# Reading a nanobody's grip on a 2'-5' RNA ligase family protein

The target is a 2'-5' RNA ligase family protein from Nocardioidaceae, possibly one domain of it. The binder is a nanobody, a single antibody domain that usually makes contact through three loops, CDR1 to CDR3. Residues are numbered sequentially along each chain.

Every structure and binding effect described here is computed, not measured.

Target sequence: MPHSLVMIPVPELDGVVGTALRRRSPGLVPADPGVPAHITLLGPFMSMDSLTEGVLDELGAFFADVTPFTFTLTGVHQFPGGGIYLAPEPAQPFRRLTLALFDRFPEHPPYGGAFDDVVPHLSLPLPDGGNDWSLPADLGVRLPLRVHAREASLYWSEEGASRTLATFPFGTTAA

Starting design: DVQLVESGGGLVQPGGSLRLSCAASESIIIGNDMAWYRQGPGEQRELVAVIGTDDSTLYADSVKGRFTISRDNAKNMVYLLMSNLRPEDTAVYYCNRVFKKPWGQGTQVTVSS

The predicted pose of the binder on its target:
Amino acid sequence: MPHSLVMIPVPELDGVVGTALRRRSPGLVPADPGVPAHITLLGPFMSMDSLTEGVLDELGAFFADVTPFTFTLTGVHQFPGGGIYLAPEPAQPFRRLTLALFDRFPEHPPYGGAFDDVVPHLSLPLPDGGNDWSLPADLGVRLPLRVHAREASLYWSEEGASRTLATFPFGTTAA
Amino acid sequence: DVQLVESGGGLVQPGGSLRLSCAASESIIIGNDMAWYRQGPGEQRELVAVIGTDDSTLYADSVKGRFTISRDNAKNMVYLLMSNLRPEDTAVYYCNRVFKKPWGQGTQVTVSS
Repeated sequence: MPHSLVMIPVPELDGVVGTALRRRSPGLVPADPGVPAHITLLGPFMSMDSLTEGVLDELGAFFADVTPFTFTLTGVHQFPGGGIYLAPEPAQPFRRLTLALFDRFPEHPPYGGAFDDVVPHLSLPLPDGGNDWSLPADLGVRLPLRVHAREASLYWSEEGASRTLATFPFGTTAA
Repeated sequence: DVQLVESGGGLVQPGGSLRLSCAASESIIIGNDMAWYRQGPGEQRELVAVIGTDDSTLYADSVKGRFTISRDNAKNMVYLLMSNLRPEDTAVYYCNRVFKKPWGQGTQVTVSS
């Protein structure tokens, strides 16, 4: 089902994620950056019919109160279902943002309510996600990766039409 | 200093068609995803259709199959072809970059028997 999601982009890894997607699904990912590397804060979020100027203003205000922070991606992990991901350290800022967003938008529980826990992650679309995968060379030389989170995005997920709809800068520390 | 001019609205019967036009400055249209929005009586402005810089499109479910967004970068124009119009399509229609301000004046579409 097409849907939106609220995410923190990790543009430092856009190339890595894009290359992995092209290897996995050669006809799916265009050369255009339509699938950015990211950590989801809240998804699925609203349908397009529910995205109003008021919702966008509320998201903007929410993220304007967020202080930019840093995190590190150090190694590759695997969920029990086989999915491969990078975990941010510390995870707490992401978990806090997810829960605060859910408090603001209670009709949109994290992961659609499918899981009891919030596990912040950056998904790697590697082949099959099995035991015999290895880090691509371009990922290995990038880790450990220190990232400065300074904005969130509203992203629209739909096969053939996915795109960023809006970006929301975090607040400054000049207070 | 808004440079967005919507036109082509009017009164039309249910089932009718209209073509909306958006004239905007080159700096607004070139290099940006463009969109049509609408604001019905007593409602907030909501997204209706998007056309990307790659000419890919997406539509709200309420208009999918009935509305078509297009652009002509050489003429600095964005269009919304609306067909099979319904009373609930009655609204002021606006064009802009995706979720950006400021807004133009919009163009009124009224669907009534």

How does the starting design sit? In CDR1, its D33 forms a salt bridge with target R163. In CDR2, S56 hydrogen-bonds to R163, while L58 lies against target M48, W156, A161 and R163. In CDR3, V98 meets target L165, F99 rests on L51 and L56, and K101 pairs with the acidic E53 and D57. The framework joins in too: binder R45 and W103 hold target E53, Q44 reaches T52 and G54, L47 and A60 cover M48, and D61 and S62 bond to D49.

Each design below carries several mutations on the parent, the best design so far.

## S56Y, F99L, K101R

Is predicted binding to the target diminished in the S56Y, F99L, K101R variant? Yes, it is greatly diminished, and the starting design remains the parent. There, S56 hydrogen-bonds to target R163, F99 covers L51 and L56, and K101 pairs with E53 and D57. The model finds no reliable placement for the variant, so its new contacts are unknown. Arginine keeps lysine's positive charge, so lost charge cannot be the reason; perhaps tyrosine is too large for serine's place.

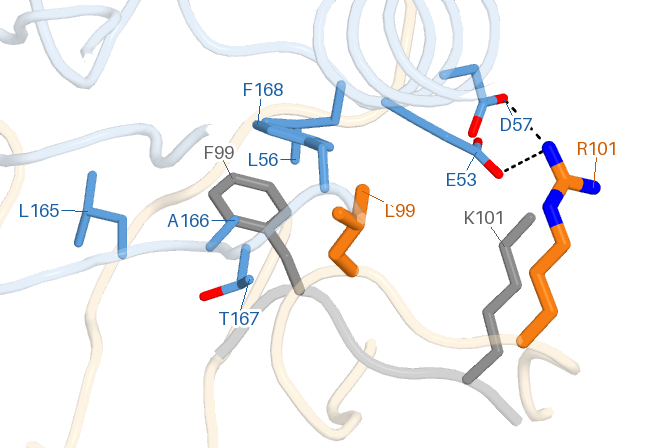
F99L and K101R in the binder near target E53, L56, D57 and L165, with old side chains gray, new ones orange and target residues blue. These views use one predicted model apiece and draw its polar contacts as dashes; the discussion ignores those that don't recur across predictions.

## D33T, S56M, F99M

Does the D33T, S56M, F99M variant bind the target more tightly than the parent does? No, far less tightly, by prediction, so the parent stays. It uses D33 and S56 to hold target R163, and F99 to cover L51 and L56. The variant's pose is too uncertain to read. One likely factor is that threonine has no charge with which to answer R163, but the three mutations arrive together and cannot be ranked.

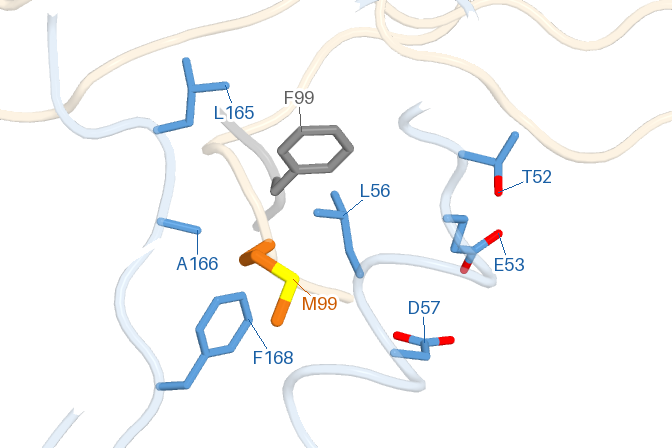
F99M in the binder, with target L56, L165, A166 and F168 among the residues drawn.

## T57L, L58M, F99V

How does predicted binding shift, if at all, with T57L, L58M and F99V? It shifts upward, a plain gain, and this design becomes the parent. In CDR2, L57 only grazes target A161, as T57 did, and M58 keeps W156, A161 and R163 but gives up M48. In CDR3, V99 keeps L56, trades L51 for F168, and V98 loses L165. S56 also loses its bond to R163. Elsewhere, binder Y37 gains L56, L47 gains L51 and V50 gains L165. These new nonpolar contacts may outweigh the losses, though no single mutation earns the credit.

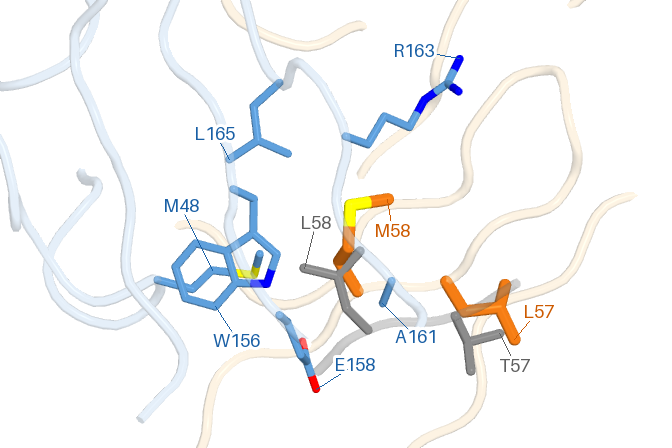
T57L and L58M in the binder, beside target M48, W156, A161 and R163.

## G52S, L57I, K101R

Do G52S, L57I and K101R together favour or disfavour binding to the target? They strongly disfavour it in the predictions, and the parent is unchanged. In that parent, G52 and L57 of CDR2 merely graze target R163 and A161, while K101 pairs with E53 and D57. No dependable pose emerges for the variant. The old contacts explain little: isoleucine resembles leucine, and arginine keeps the charge. Serine does add a side chain where glycine has none, which may cost room.

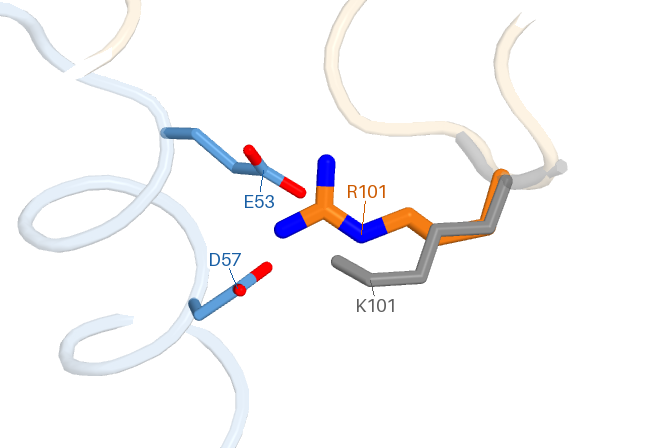
K101R in the binder, laid onto the earlier design's pose, near target E53 and D57.

## T53R, V98M, V99L

Is predicted binding diminished when T53R, V98M and V99L go in? Yes, and severely; the parent holds its place. Its T53, in CDR2, hydrogen-bonds to target R163. In CDR3, V98 lightly touches L165 and A166, and V99 covers L56 and F168. Where the new side chains settle is unclear. A reasonable inference is that T53R brings one positive charge towards another at R163, though the two CDR3 mutations may matter as much.

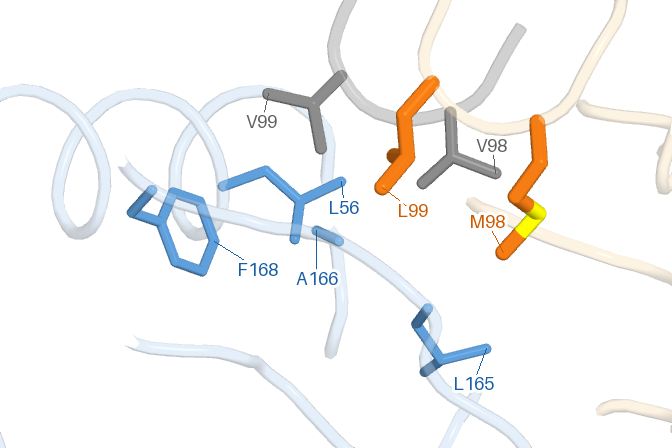
V98M and V99L in the binder, beside target L56, L165, A166 and F168.

## G52E, T53D, D54F

Does the G52E, T53D, D54F variant bind more tightly than the parent? No, the prediction is much weaker binding, and the parent remains. All three positions lie in CDR2 near target R163: G52 grazes it, T53 hydrogen-bonds to it and D54 forms a salt bridge with it. The variant has no trustworthy pose. Phenylalanine cannot replace D54's charge, which may hurt, and the two new acids evidently do not make up for the change.

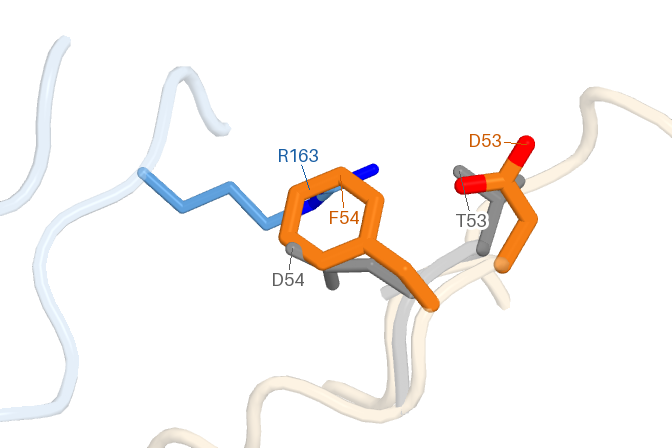
T53D and D54F in the binder, laid onto the earlier design's pose, near target R163.

## I30S, M58N, V99F

How does predicted binding shift with I30S, M58N and V99F? It shifts upward by a large margin, and this design becomes the parent. S30, in CDR1, has no steady target contact, just like I30. N58 packs against target M48 and W156 and hydrogen-bonds to E158, R163 and the backbone of A161. F99 covers L51, L56 and L165. S56 gains A161 and a bond from its own backbone to R163, while V50 swaps L165 for R163. Y37 and L47 lose their packing on L56 and L51. Polar N58 beside charged neighbours and a broad aromatic F99 among leucines plausibly both help, but their shares are not separated.

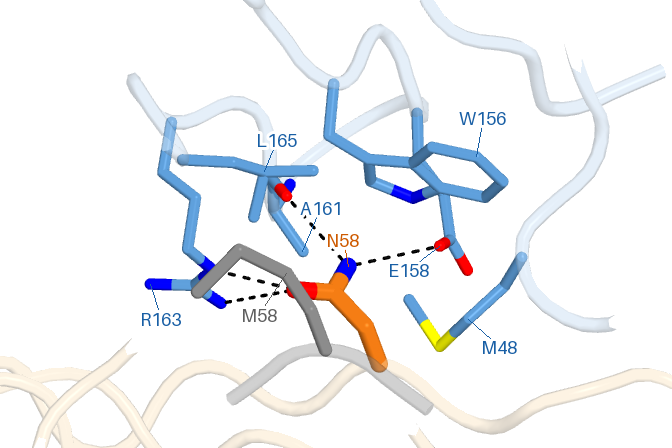
M58N in the binder, surrounded by target M48, W156, E158, A161 and R163.

## N58R, F99I, K101R

Do N58R, F99I and K101R favour or disfavour binding? They disfavour it heavily, the model predicts, so the parent stays. Its N58 bonds to target E158, R163 and the backbone of A161, F99 covers three leucines, and K101 now only brushes E53. The variant's contacts cannot be read with confidence. An arginine at 58 would bring positive charge close to R163, a possible source of repulsion despite E158 nearby.

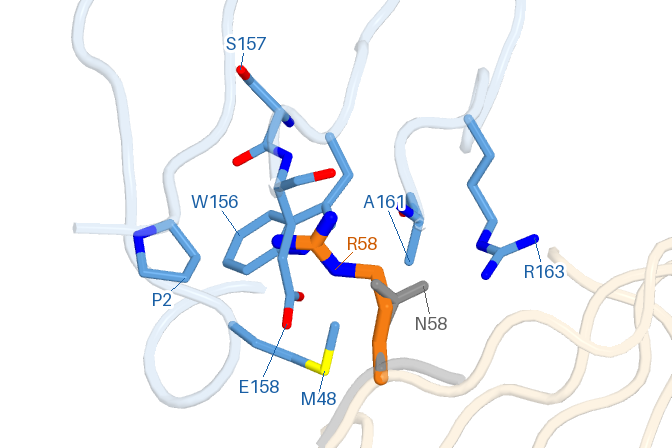
N58R in the binder, laid onto the earlier design's pose, near target W156, E158, A161 and R163.

## D33E, L57M, Y59I

Is predicted binding diminished in the D33E, L57M, Y59I variant? No, it is essentially undiminished, but with no gain the parent is kept. E33 retains the salt bridge with target R163 and also packs against it. M57 grazes E158, A161 and R163 as L57 did, and I59 touches M48 as slightly as Y59. A60 loses its packing on D49. Keeping the acid at 33 probably helps preserve binding.

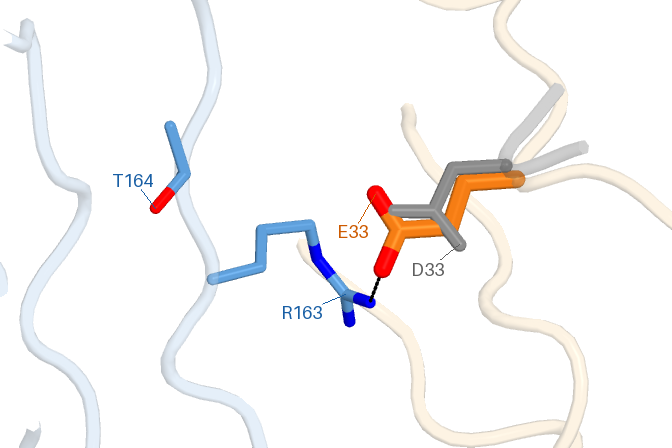
D33E in the binder, facing target R163 and T164.

## S30K, L57T, N58S

Does the S30K, L57T, N58S variant bind more tightly than the parent? No, about equally tightly by prediction, so the parent stays. K30 finds no steady target contact, and T57 makes the same light touches as L57. S58 keeps hydrogen bonds to target E158 and R163 but loses the packing on M48 and W156 and the bond to A161's backbone. F99 also lets go of L165. The contacts alone would suggest a loss, and they do not explain why none is predicted.

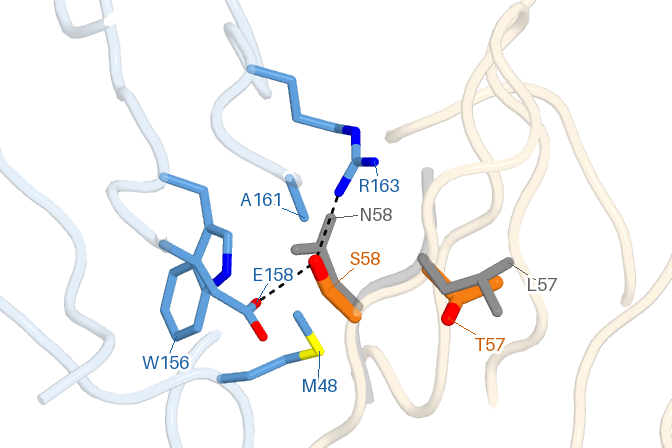
L57T and N58S in the binder, near target M48, W156, E158, A161 and R163.

## G52S, Y59N, F99V

How does predicted binding shift with G52S, Y59N and F99V? It shifts far downward, leaving the parent in place. There, G52 grazes target R163, Y59 grazes M48, and F99 covers L51, L56 and L165. No pose for the variant is firm enough to interpret. Valine is smaller than phenylalanine and may leave those leucines less covered, yet V99 sat in an earlier parent, so it is unlikely to be the whole story.

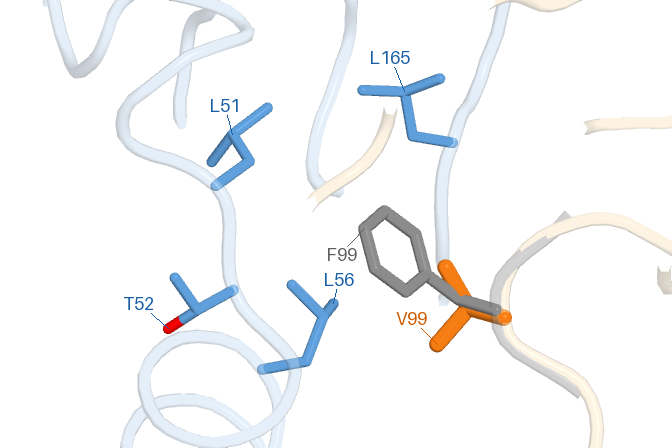
F99V in the binder, laid onto the earlier design's pose, among target L51, T52, L56 and L165.

## V50L, G52P, F99G

Do V50L, G52P and F99G favour or disfavour binding? They disfavour it strongly, according to the model, and the parent survives. Its V50 packs on target R163, G52 brushes the same residue, and F99 covers L51, L56 and L165. The variant's arrangement stays unresolved. Glycine has no side chain to offer the three leucines, a likely loss, although V50L and G52P may contribute.

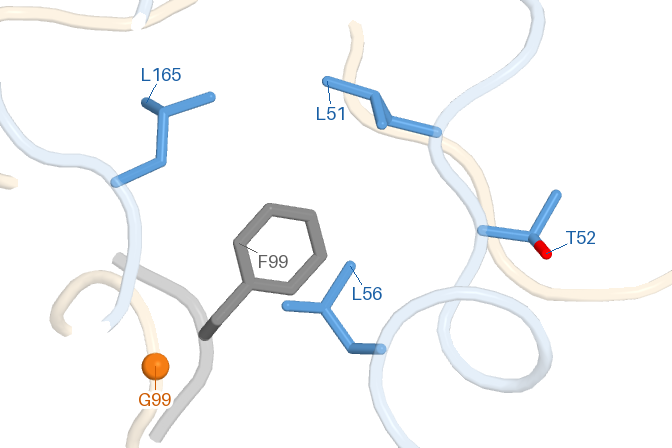
F99G in the binder, laid onto the earlier design's pose, near target L51, L56 and L165.

## D54G, F99L, K101Q

Is predicted binding diminished with D54G, F99L and K101Q? Yes, by a wide margin, and the parent stands. In this parent, D54 has no steady target contact and K101 only skims E53, so F99, against L51, L56 and L165, has the most to lose. The model offers no clear pose. Leucine is nonpolar too, but it lacks the aromatic ring, which may be what matters.

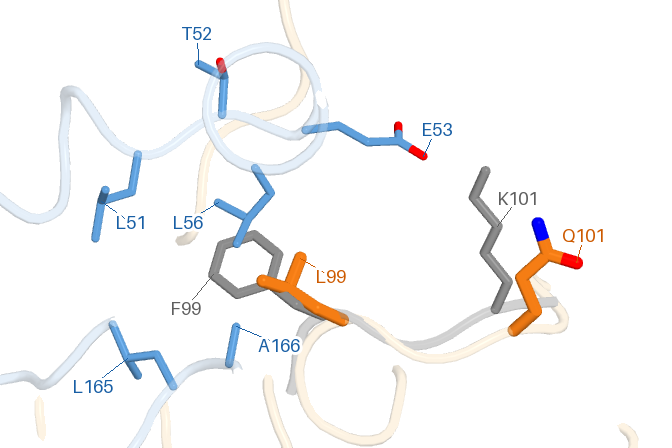
F99L and K101Q in the binder, laid onto the earlier design's pose, near target L51, E53, L56 and L165.

## D33E, F99N, K101R

Does the D33E, F99N, K101R variant bind more tightly than the parent? No, much less tightly in the predictions; the parent is retained. D33 pairs with target R163, F99 covers L51, L56 and L165, and K101 skims E53. The variant's own contacts remain uncertain. D33E also appears in a design predicted to match the parent, so suspicion falls more naturally on polar asparagine among nonpolar leucines, with K101R not cleared.

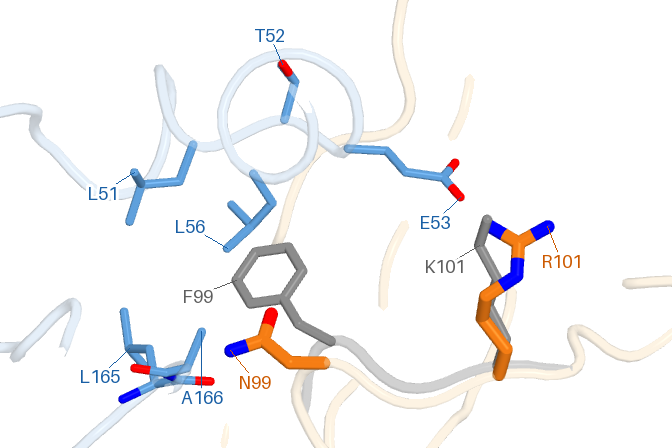
F99N and K101R in the binder, laid onto the earlier design's pose, near target L51, E53, L56 and L165.

## S56R, L57R, N58S

How does predicted binding shift with S56R, L57R and N58S? It shifts plainly downward, so the parent stays. R56 gains a salt bridge with target D32 and a bond to G160's backbone, and keeps its packing on A161 and its own backbone's bond to R163, but S56's side-chain bond to R163 is gone. R57 still only grazes the target. S58 bonds to W156 and E158, losing R163, A161's backbone and the packing. L47 gains L165 as F99 loses it. Two added positive charges near R163 may offset the new salt bridge.

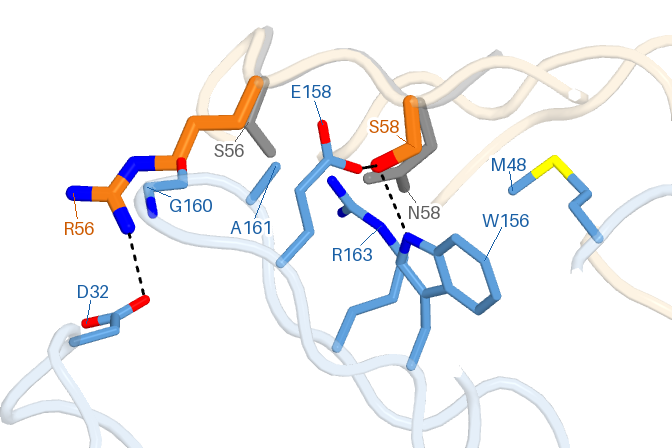
S56R and N58S in the binder, near target D32, E158, G160, A161 and R163.

## L57F, V98L, F99L

Do L57F, V98L and F99L favour or disfavour binding? They disfavour it, a plain predicted loss, and the parent stays. F57 grazes the target just as L57 does, and L98 still packs on L165. L99 keeps L56 and L165 and adds A166, but loses L51. Elsewhere, L47 loses its backbone bond to L51, W103 loses its packing on E53, and binder E46 comes near target D49. That last pairing sets two negative charges close together, a probable cost.

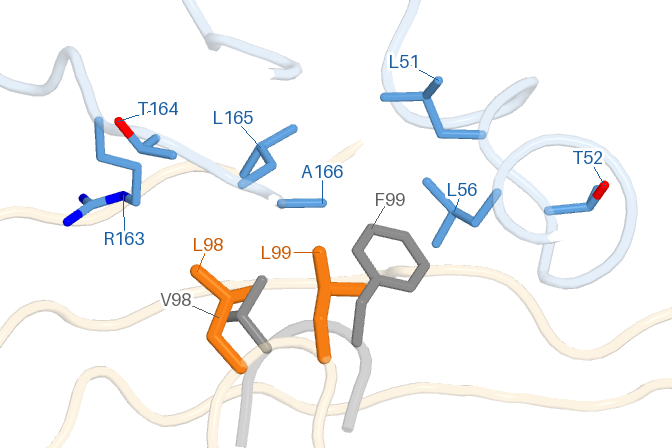
V98L and F99L in the binder, near target L51, L56, L165 and A166.

## N58E, Y59W, F99I

Is predicted binding diminished in the N58E, Y59W, F99I variant? Yes, very much so, and the parent is unchanged. Its N58 bonds to target E158, R163 and A161's backbone, Y59 barely reaches M48, and F99 covers L51, L56 and L165. The variant yields no pose worth interpreting. Glutamate at 58 would put a negative charge near E158, which may repel it even with R163 close by.

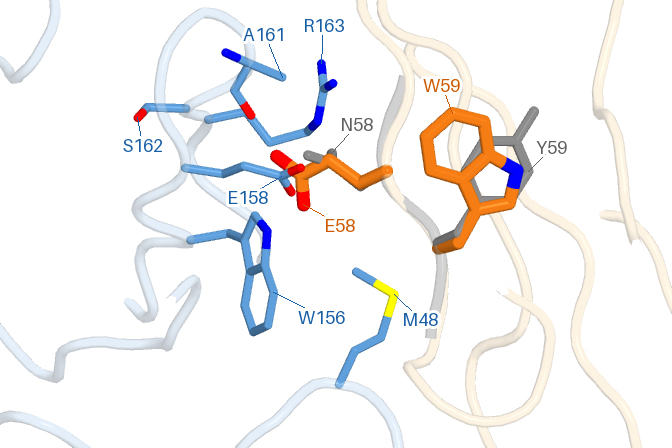
N58E and Y59W in the binder, laid onto the earlier design's pose, near target M48, W156, E158 and R163.

## The best design

The overall best is the design that introduced I30S, M58N and V99F. Relative to the start, it carries I30S, T57L and L58N, with F99 restored, and its predicted binding is far stronger.

Final design: DVQLVESGGGLVQPGGSLRLSCAASESIISGNDMAWYRQGPGEQRELVAVIGTDDSLNYADSVKGRFTISRDNAKNMVYLLMSNLRPEDTAVYYCNRVFKKPWGQGTQVTVSS

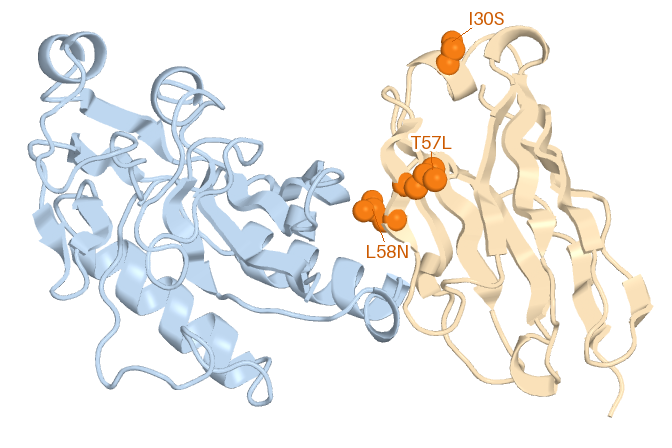
The whole final complex, with the target pale blue, the binder pale orange and the side chains that differ from the start shown as orange spheres.

## What does this target want from a binder?

The predictions favor a nonpolar, aromatic residue at 99, against target L51, L56 and L165. Phenylalanine serves best here; valine appears in one improved design, while leucine, methionine, isoleucine, glycine and asparagine appear only in weaker ones. At 58, they favor a small polar side chain between E158 and R163. Asparagine is in the best design and serine in one that matches it, whereas arginine and glutamate come only with large losses.

An acid at 33 suits R163: aspartate works, and glutamate can. Small S56 is worth keeping, as tyrosine, methionine and arginine all accompany losses. So is G52, where every replacement tried does too. Position 57 barely touches the target and tolerates methionine or threonine. K101 is best left alone, though the contacts do not say why.

The framework contacts with E53 and D49, from R45, W103, D61 and S62, persist in the best design and are never mutated, so their importance is untested. Above all, avoid extra positive charge near R163 and polar groups among the leucines. Because the mutations always come in threes, each lesson is a leaning in the predictions, not an isolated effect.